A binder to this site on the Smr domain-containing protein of a Spirochaetota bacterium had to satisfy three kinds of chemistry at once: the backbone of an exposed strand, a patch of aliphatic and aromatic side chains, and a polar, largely acidic rim. All structures and binding outcomes described here came from computation, not measurement.

Target sequence: MIKGNTDNSDEYIIIELSDTIDLHCFHPKDIKGILDEFLDNALTKRYKKVEIIHGKGKSVNKSIVHNYLKQDPRIINFFDKPGNWGTTVVILKNGE

Starting 85-residue minibinder: DLIRKLKSLILRFVLRFGRREGDRLIIKKRDMKEFVELFKEEGFNISLEDADEFYEELKKKAGKNIQEILEDGDFMETLMKKVSQ

Modelled complex:
């Protein structure tokens, strides 16, 4: 019973995204793909710094994130967030 | 598990195909063709009709942070049913 000619191809929605991503709810094997997209997006938005929440202690996610960041040429430096060892701060080359 | 994989795919979709506007991503209905292709690359065969129905569910979450959306169990269950058919 829908009207016969509704063209919604230009219809859009807005979703909020911040410079912080929380990885705790994803499977470890998916983290590299997520980081690829998150960092690409952050570099396109010209962020100088982002934060990655992976969990405290010896989490598998922390190891995967740090190994990824060591090998990514888009990263200037990364370090544990002061007072929050479950989060890694990442400095991006967008800083000129 | 399946739900965590689906969360990762949705996040990758919006990050890759969302149009930037400050701290916001604009997702257009025509981007659902890319949604279908991304899911196909990851082994999920969904129709464009199912993807468009998912877009309608996503519209109900407009204005929210993507990670809040992904933590909505009812929303994620809806997608899980579509990929399981």
């Amino acid at each position: 019973m829908i009207k016969g000619n509704t063209d919604n191809s230009d219809e859009y929605i807005i979703i909020e995204l911040s410079d912080t991503i929380d990885l705790h709810c994803f499977h470890p094997k998916d983290i590299k793909g997520i980081l690829d997209e998150f960092l690409d997006n952050a570099l396109t938005k010209r962020y100088k710094k982002v934060e990655i929440i992976h969990g405290k202690g010896k989490s598998v996610n922390k190891s995967i994130v740090h190994n990824y960041l060591k090998q990514d040429p888009r990263i200037i430096n990364f370090f544990d967030k002061p007072g929050n060892w479950g989060t890694t701060v990442v400095i991006l080359k967008n800083g000129e | 598990d399946l739900i965590r994989k689906l969360k990762s795919l949705i996040l990758r979709f919006v990050l890759r195909f969302g149009r930037r506007e400050g701290d916001r991503l604009i997702i257009k209905k025509r981007d659902m063709k890319e949604f279908v292709e991304l899911f196909k690359e990851e082994g999920f065969n969904i129709s464009l009709e199912d993807a468009d129905e998912f877009y309608e569910e996503l519209k109900k979450k407009a204005g929210k942070n993507i990670q809040e959306i992904l933590e909505d169990g009812d929303f994620m269950e809806t997608l899980m049913k579509k990929v399981s058919q």

Mutations below refer to the binder, and three-letter names to the target unless marked otherwise. In the starting model, the binder's first helix lay across Phe26, Ile34 and Glu37, while its second strand and a later loop made backbone hydrogen bonds along Ile13 to Leu17. Each variant was compared with its parent, the best design at that point.

The first variant combined alanine 62 to serine, in the loop against Ile13, with isoleucine 66 to leucine, where the fourth helix met Ile15 and the Glu16 backbone. Predicted binding was impaired. The serine added a hydrogen bond to the Ile14 backbone, but the leucine only grazed Ile15 and Glu16, suggesting that its different branching fitted less well.

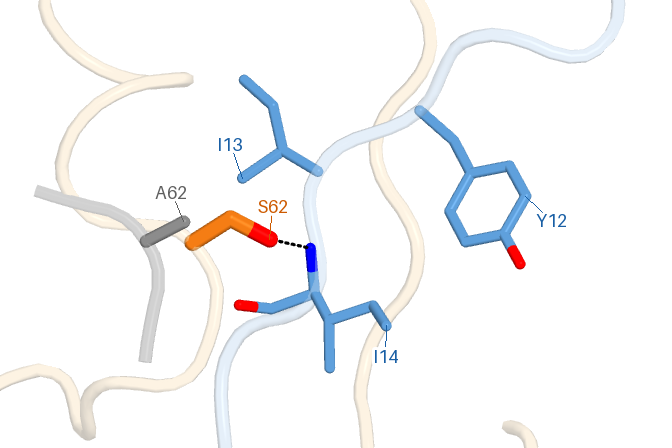
Alanine 62 to serine, with the old side chain gray, the new one orange, and target Tyr12, Ile13 and Ile14 blue. The close-ups each come from a single predicted structure, whose polar contacts are dashed; the text counts only contacts that most of the models share.

Leucine 11 to glutamate was paired with isoleucine 26 to glutamine. The leucine had rested on Phe26 and Ile34, the isoleucine on Tyr12. The prediction pointed to a large loss in affinity. No reliable pose emerged, plausibly because burying a carboxylate against hydrophobic side chains is costly.

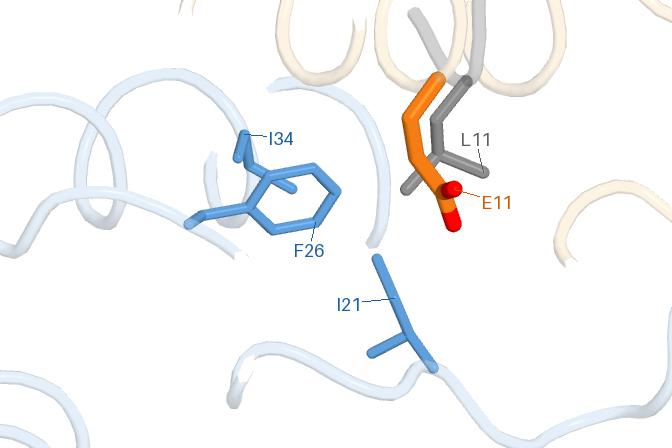
Leucine 11 to glutamate beside target Ile21, Phe26 and Ile34.

Leucine 15 to tyrosine changed a first-helix contact with Leu17, Glu37, Phe38 and Asn41, while lysine 64 to arginine and asparagine 65 to lysine changed the loop beside Glu16. Set against the parent, this variant had superior modelled binding, and all three mutations were kept. The tyrosine lay against Glu37, Phe38 and Asn41, its backbone bonding to the last, and the new lysine reached Glu16 and Ser18. Fuller packing at either site may have helped.

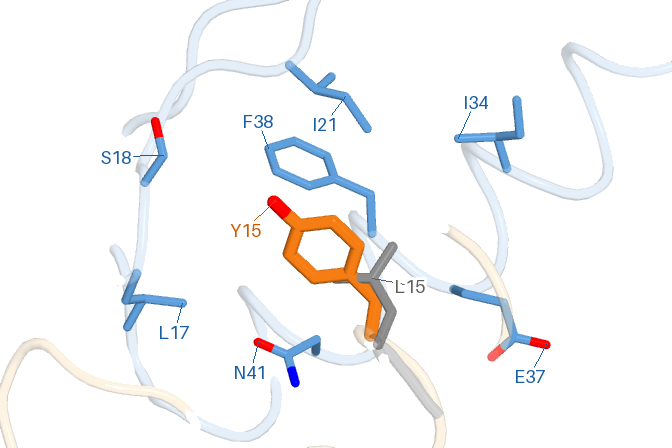
Leucine 15 to tyrosine among target Leu17, Glu37, Phe38 and Asn41.

Next came lysine 7 to arginine, arginine 24 to tyrosine and isoleucine 66 to methionine, at positions that had touched Phe26, Ile14 and, lightly, Ile15. According to the model, binding was likely much diminished. Each new side chain extended its contacts, but binder Arg12 left Gly33, Ile34 and Glu37, so the local gains may have come at the expense of the first helix's fit.

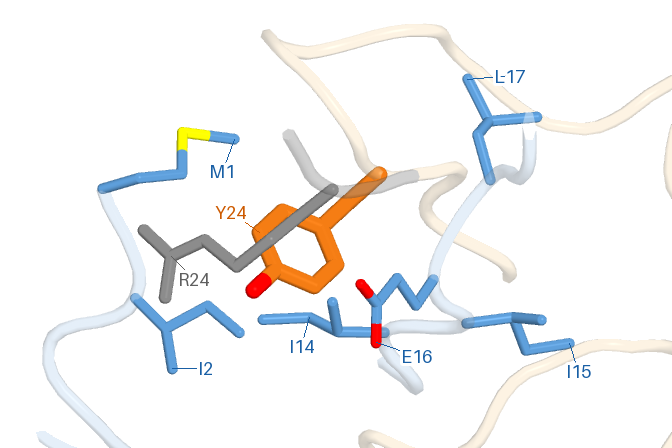
Arginine 24 to tyrosine beside target Ile14, Ile15 and Glu16.

Serine 8 to alanine and arginine 12 to isoleucine altered the helix face covering Phe26, Asp30, Gly33, Ile34 and Glu37. With them came arginine 20 to glutamine, at a first-strand contact with Leu17, Lys45 and Tyr47. Predicted binding improved, and this variant became the parent. The helix kept those partners using less polar side chains, and the glutamine hydrogen-bonded to Asn41 and to the backbones of Asn41 and Lys45. Easier burial around Ile34 and less positive charge beside Lys45 were both possible causes.

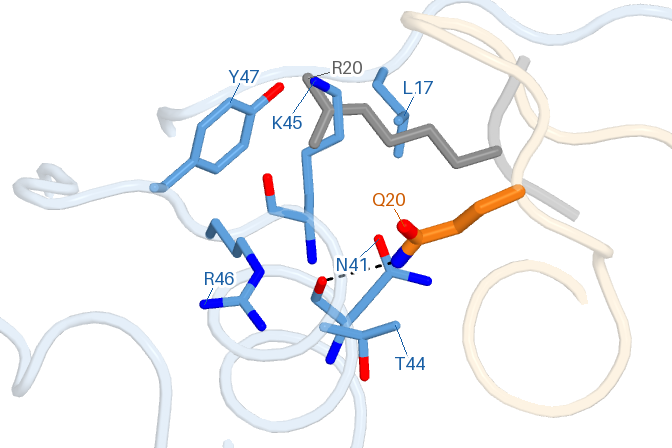
Arginine 20 to glutamine near target Asn41, Thr44, Lys45 and Tyr47.

Arginine 16 to tyrosine and lysine 59 to glutamate replaced the salt-bridge partners of Glu37 and Glu11, respectively. The computed result was a steep drop in affinity. The new residues still touched Glu37 and Ile13, but both bridges were gone, and the more negative binder probably suited the acidic rim poorly.

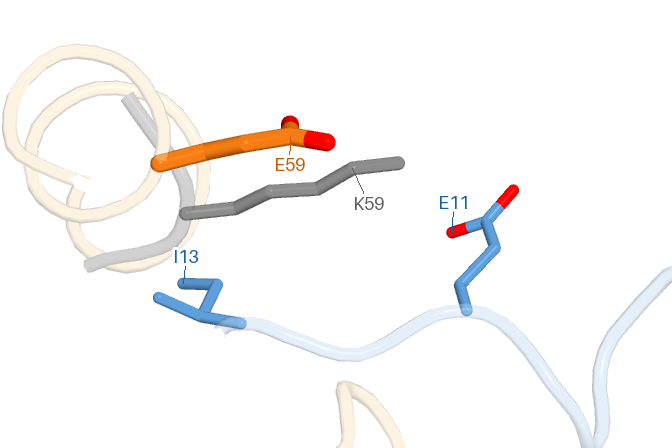
Lysine 59 to glutamate near target Glu11 and Ile13.

Another variant carried leucine 11 to aspartate over Phe26 and Ile34, glutamine 20 to arginine at Asn41 and Lys45, and isoleucine 66 to tyrosine at Ile15. Its predicted binding was far inferior to the parent's. The complex could not be modelled with confidence, as with glutamate at position 11, suggesting again that the hydrophobic patch disfavored an acid.

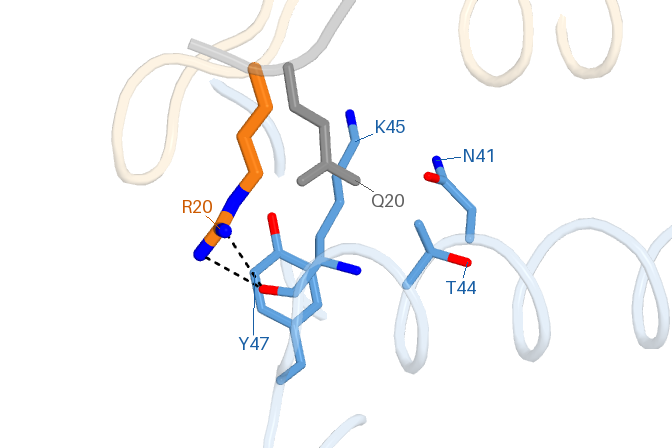
Glutamine 20 to arginine near target Asn41, Thr44, Lys45 and Tyr47.

Leucine 11 to alanine and isoleucine 12 to alanine changed two residues that shared Ile34, and isoleucine 27 to arginine changed one paired with the Ile13 backbone. The model indicated greatly diminished binding. The alanines all but lost Ile34, and the arginine lay against Tyr12 without the strand hydrogen bond. Either thinner hydrophobic cover or disrupted pairing could have been responsible.

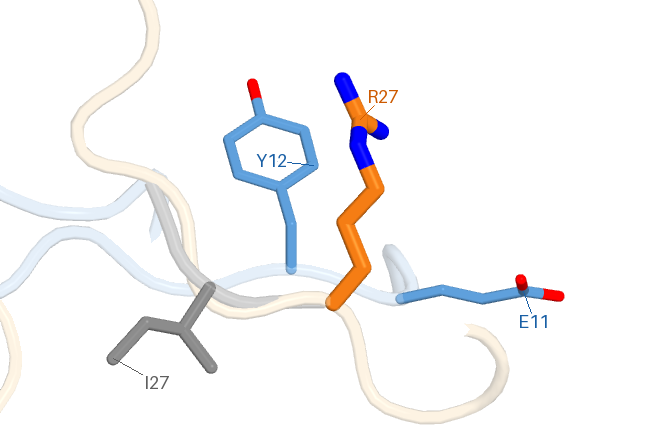
Isoleucine 27 to arginine near target Glu11 and Tyr12, with the old binder superposed on the new pose.

Tyrosine 15 to leucine, at Glu37, Phe38 and Asn41, was combined with aspartate 23 to serine and arginine 64 to lysine. The aspartate had formed a salt bridge with Lys45, and the arginine a backbone bond with Glu16. Computed binding was impaired. The leucine and lysine kept their predecessors' partners, while the serine traded the bridge for a hydrogen bond to Glu16. The missing ring or the missing charge may have mattered.

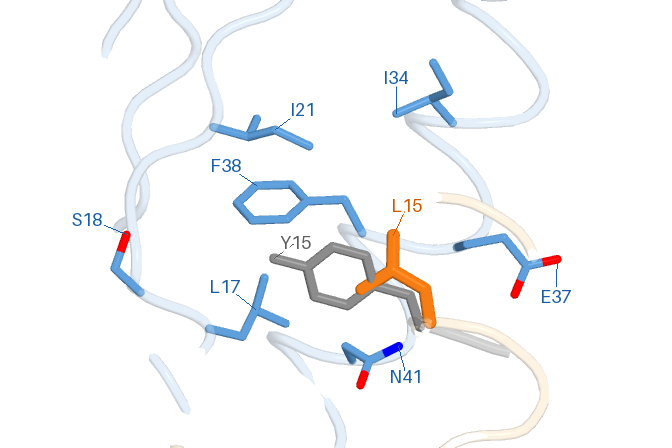
Tyrosine 15 to leucine among target Leu17, Glu37, Phe38 and Asn41.

Glycine 63 to tyrosine and glutamine 67 to isoleucine replaced residues hydrogen-bonded to the backbones of Ile14 and Asp22, respectively. A large loss in affinity was predicted. The tyrosine kept its bond and leaned on Ile14, whereas the isoleucine left Asp22 for Phe26. The added nonpolar contact perhaps failed to repay the lost amide bond or the backbone freedom of glycine.

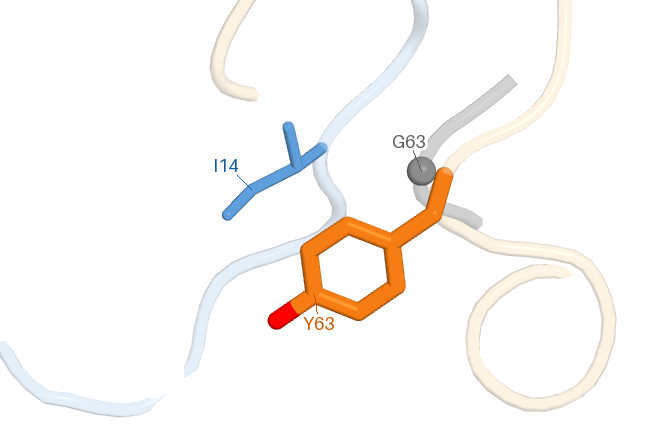
Glycine 63 to tyrosine beside target Ile14.

Arginine 16 to tyrosine was then joined by isoleucine 27 to leucine and glutamine 67 to lysine, at contacts with Glu37, Ile13 and Asp22 in that order. Compared with the parent, modelled binding was far inferior. There was no trustworthy pose to interpret, although removal of the Glu37 salt bridge was again a candidate cause.

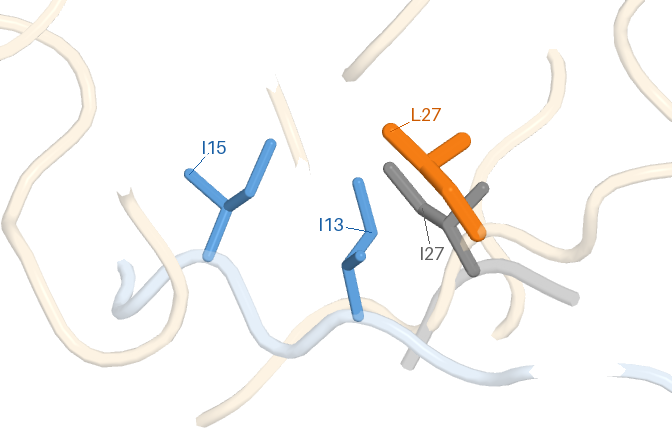
Isoleucine 27 to leucine near target Ile13 and Ile15.

Leucine 25 to tyrosine changed a strand residue that paired with Ile15 and touched Leu17, and leucine 58 to tyrosine a third-helix contact with Ile13. The model suggested that binding fell sharply. The ring at position 25 reached Asn41 and Lys45, while binder Gln20 lost its bonds to their backbones, as though the two side chains competed for space.

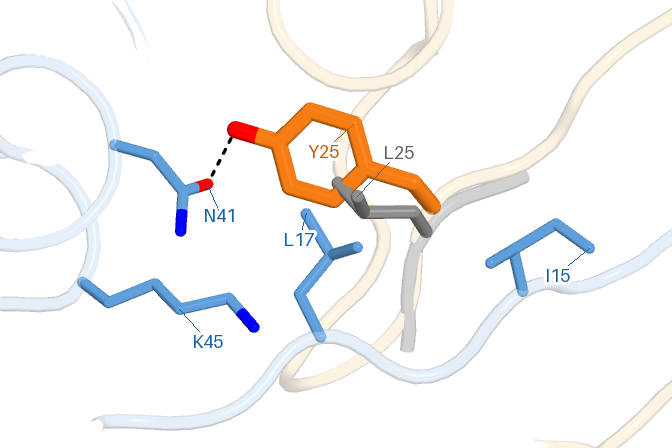
Leucine 25 to tyrosine among target Ile15, Leu17, Asn41 and Lys45.

Tyrosine 15 to alanine, at Glu37, Phe38 and Asn41, accompanied glycine 22 to aspartate, in a loop that skimmed Leu17 and Lys45. Binding was predicted to be impaired. The alanine reached only Glu37, the aspartate made little contact, and binder Gln20 lost hydrogen bonds to Asn41 and Lys45. A methyl group was probably too small to cover Phe38.

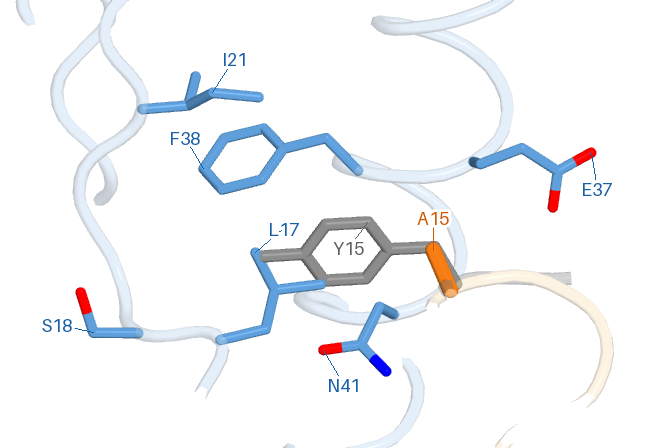
Tyrosine 15 to alanine near target Glu37, Phe38 and Asn41.

Three first-helix mutations came together: alanine 8 to leucine against Phe26, Asp30 and Ile34, tyrosine 15 to phenylalanine against Phe38, and arginine 16 to methionine against Glu37. The expected effect was a severe loss in affinity. The binder could not be placed reliably, so crowding at position 8 and loss of the salt bridge remained conjectures.

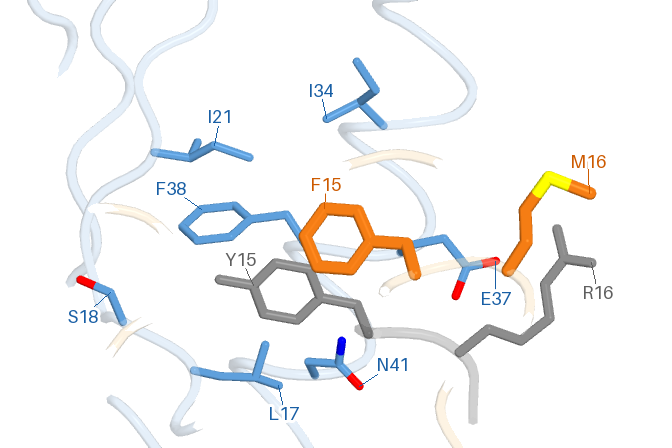
Tyrosine 15 to phenylalanine and arginine 16 to methionine near target Glu37, Phe38 and Asn41.

Tyrosine 15 to phenylalanine was also tried with lysine 7 to phenylalanine, over Phe26, and isoleucine 26 to valine, over Tyr12 and Ile14. This variant proved inferior to the parent in computed binding. The ring at position 15 gained Ile21 but no longer packed against Asn41, position 7 kept Phe26, and the valine lost Ile14. The absent hydroxyl or the shorter strand side chain could have accounted for the decline.

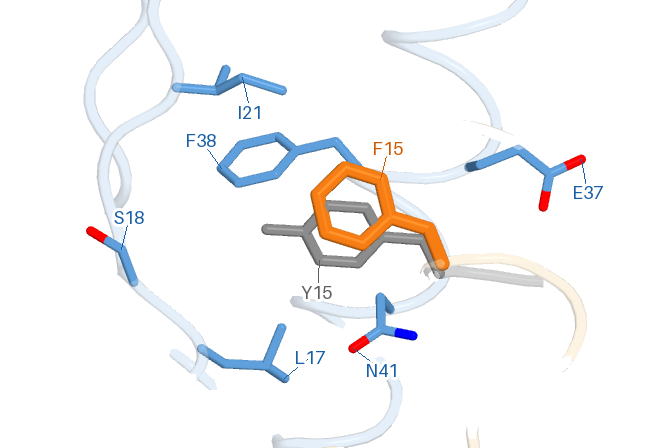
Tyrosine 15 to phenylalanine among target Ile21, Glu37, Phe38 and Asn41.

Lysine 7 to phenylalanine, again at Phe26, was combined with glutamate 53 to tyrosine, which had no steady partner, and arginine 64 to tryptophan, at the Glu16 backbone. By the model's account, binding was likely much weaker. Contacts at the mutated positions were unchanged and offered no explanation, though binder Gln20 lost hydrogen bonds to Asn41 and Lys45.

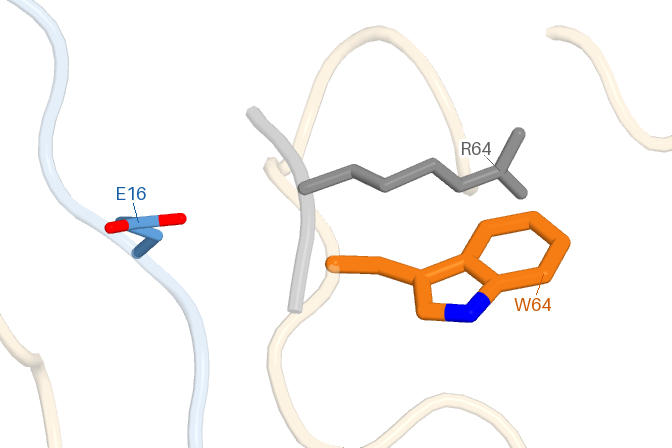
Arginine 64 to tryptophan beside target Glu16.

Aspartate 23 to leucine, arginine 24 to leucine and lysine 28 to arginine followed. The old residues had, respectively, paired with the Lys45 charge, rested on Ile14, and brushed Glu11 and Tyr12. Predicted binding was strongly impaired. Position 23 kept its backbone bond to Leu17 but lost the salt bridge, and the other two kept their contacts. Leucines may have been ill suited to this polar turn and strand.

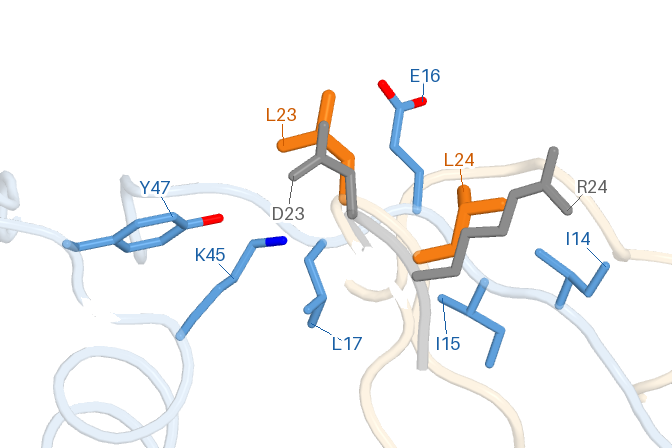
Aspartate 23 to leucine and arginine 24 to leucine near target Ile14, Glu16, Leu17 and Lys45.

Leucine 25 to alanine, at Ile15 and Leu17, was paired with phenylalanine 44 to valine, at a loop position without steady target contact. The prediction indicated a gain in affinity, and both mutations were retained. The alanine preserved the strand pairing and the Leu17 contact. Binder Arg4 settled onto Cys25, Phe26 and His27, although binder Lys5 lost its salt bridge to Asp30. The smaller side chains may have let the binder seat itself better.

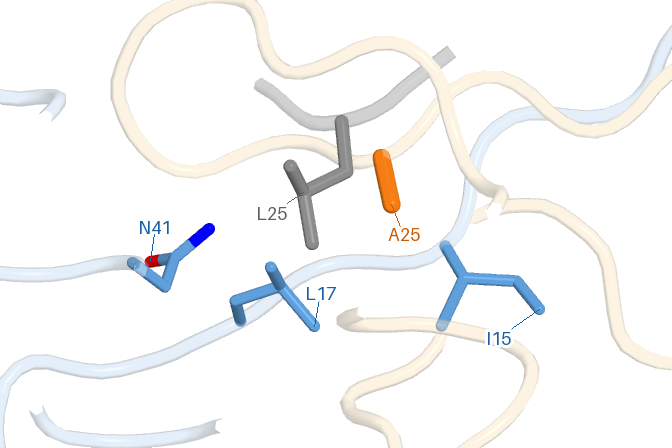
Leucine 25 to alanine near target Ile15, Leu17 and Asn41.

Glutamine 20 to histidine, aspartate 23 to proline and isoleucine 69 to tyrosine were introduced into that parent. The glutamine had hydrogen-bonded to Asn41 and Lys45 and the aspartate to Tyr47, while the isoleucine had touched Ile15. Modelled binding was inferior to the parent's. The tyrosine stayed on Ile15, but the histidine held only Asn41 and the proline lost Tyr47, suggesting that a thinner polar network was the cost.

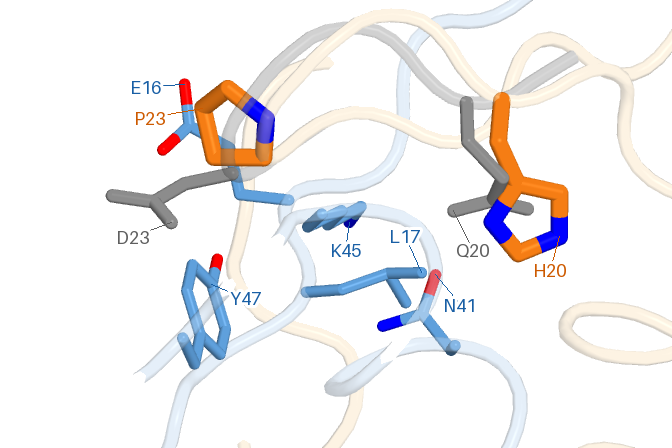
Aspartate 23 to proline and glutamine 20 to histidine near target Leu17, Asn41, Lys45 and Tyr47.

The best design was therefore the variant that introduced binder Ala25 and Val44, having inherited binder Ala8, Ile12, Tyr15, Gln20, Arg64 and Lys65. Its interface was modelled with confidence, and its predicted binding was far better than that of the starting design.

Final sequence: DLIRKLKALILIFVYRFGRQEGDRAIIKKRDMKEFVELFKEEGVNISLEDADEFYEELKKKAGRKIQEILEDGDFMETLMKKVSQ

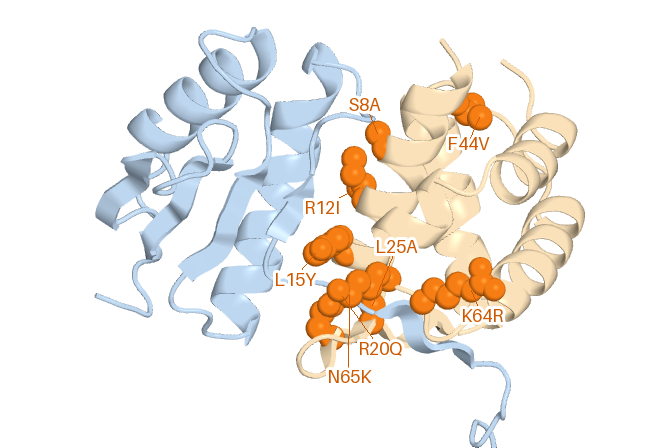
The final complex, with the target pale blue, the binder pale orange, and side chains that differ from the start as orange spheres.

No mutation was tested alone, so preferences at individual positions remained inferences. On the binder's first helix, the predictions favored a nonpolar face over target Phe26 and Ile34, with a small residue at position 8 and larger aliphatic ones at 11 and 12. They also favored tyrosine at 15 against target Phe38 and Asn41, and arginine at 16 opposite target Glu37. Near target Asn41, Lys45 and Tyr47, they preferred glutamine at 20 and aspartate at 23. Binder positions 23, 25, 27, 63, 64 and 66 held the target strand through backbone hydrogen bonds, and fared best with alanine at 25, glycine at 63 and isoleucine at 27 and 66, supported by glutamine at 67 bonding to target Asp22. The predictions argued against an acid at 11, loss of charge at 16 or 23, charge reversal at 59, and bulky aromatic replacements along the target strand, even where these added contacts.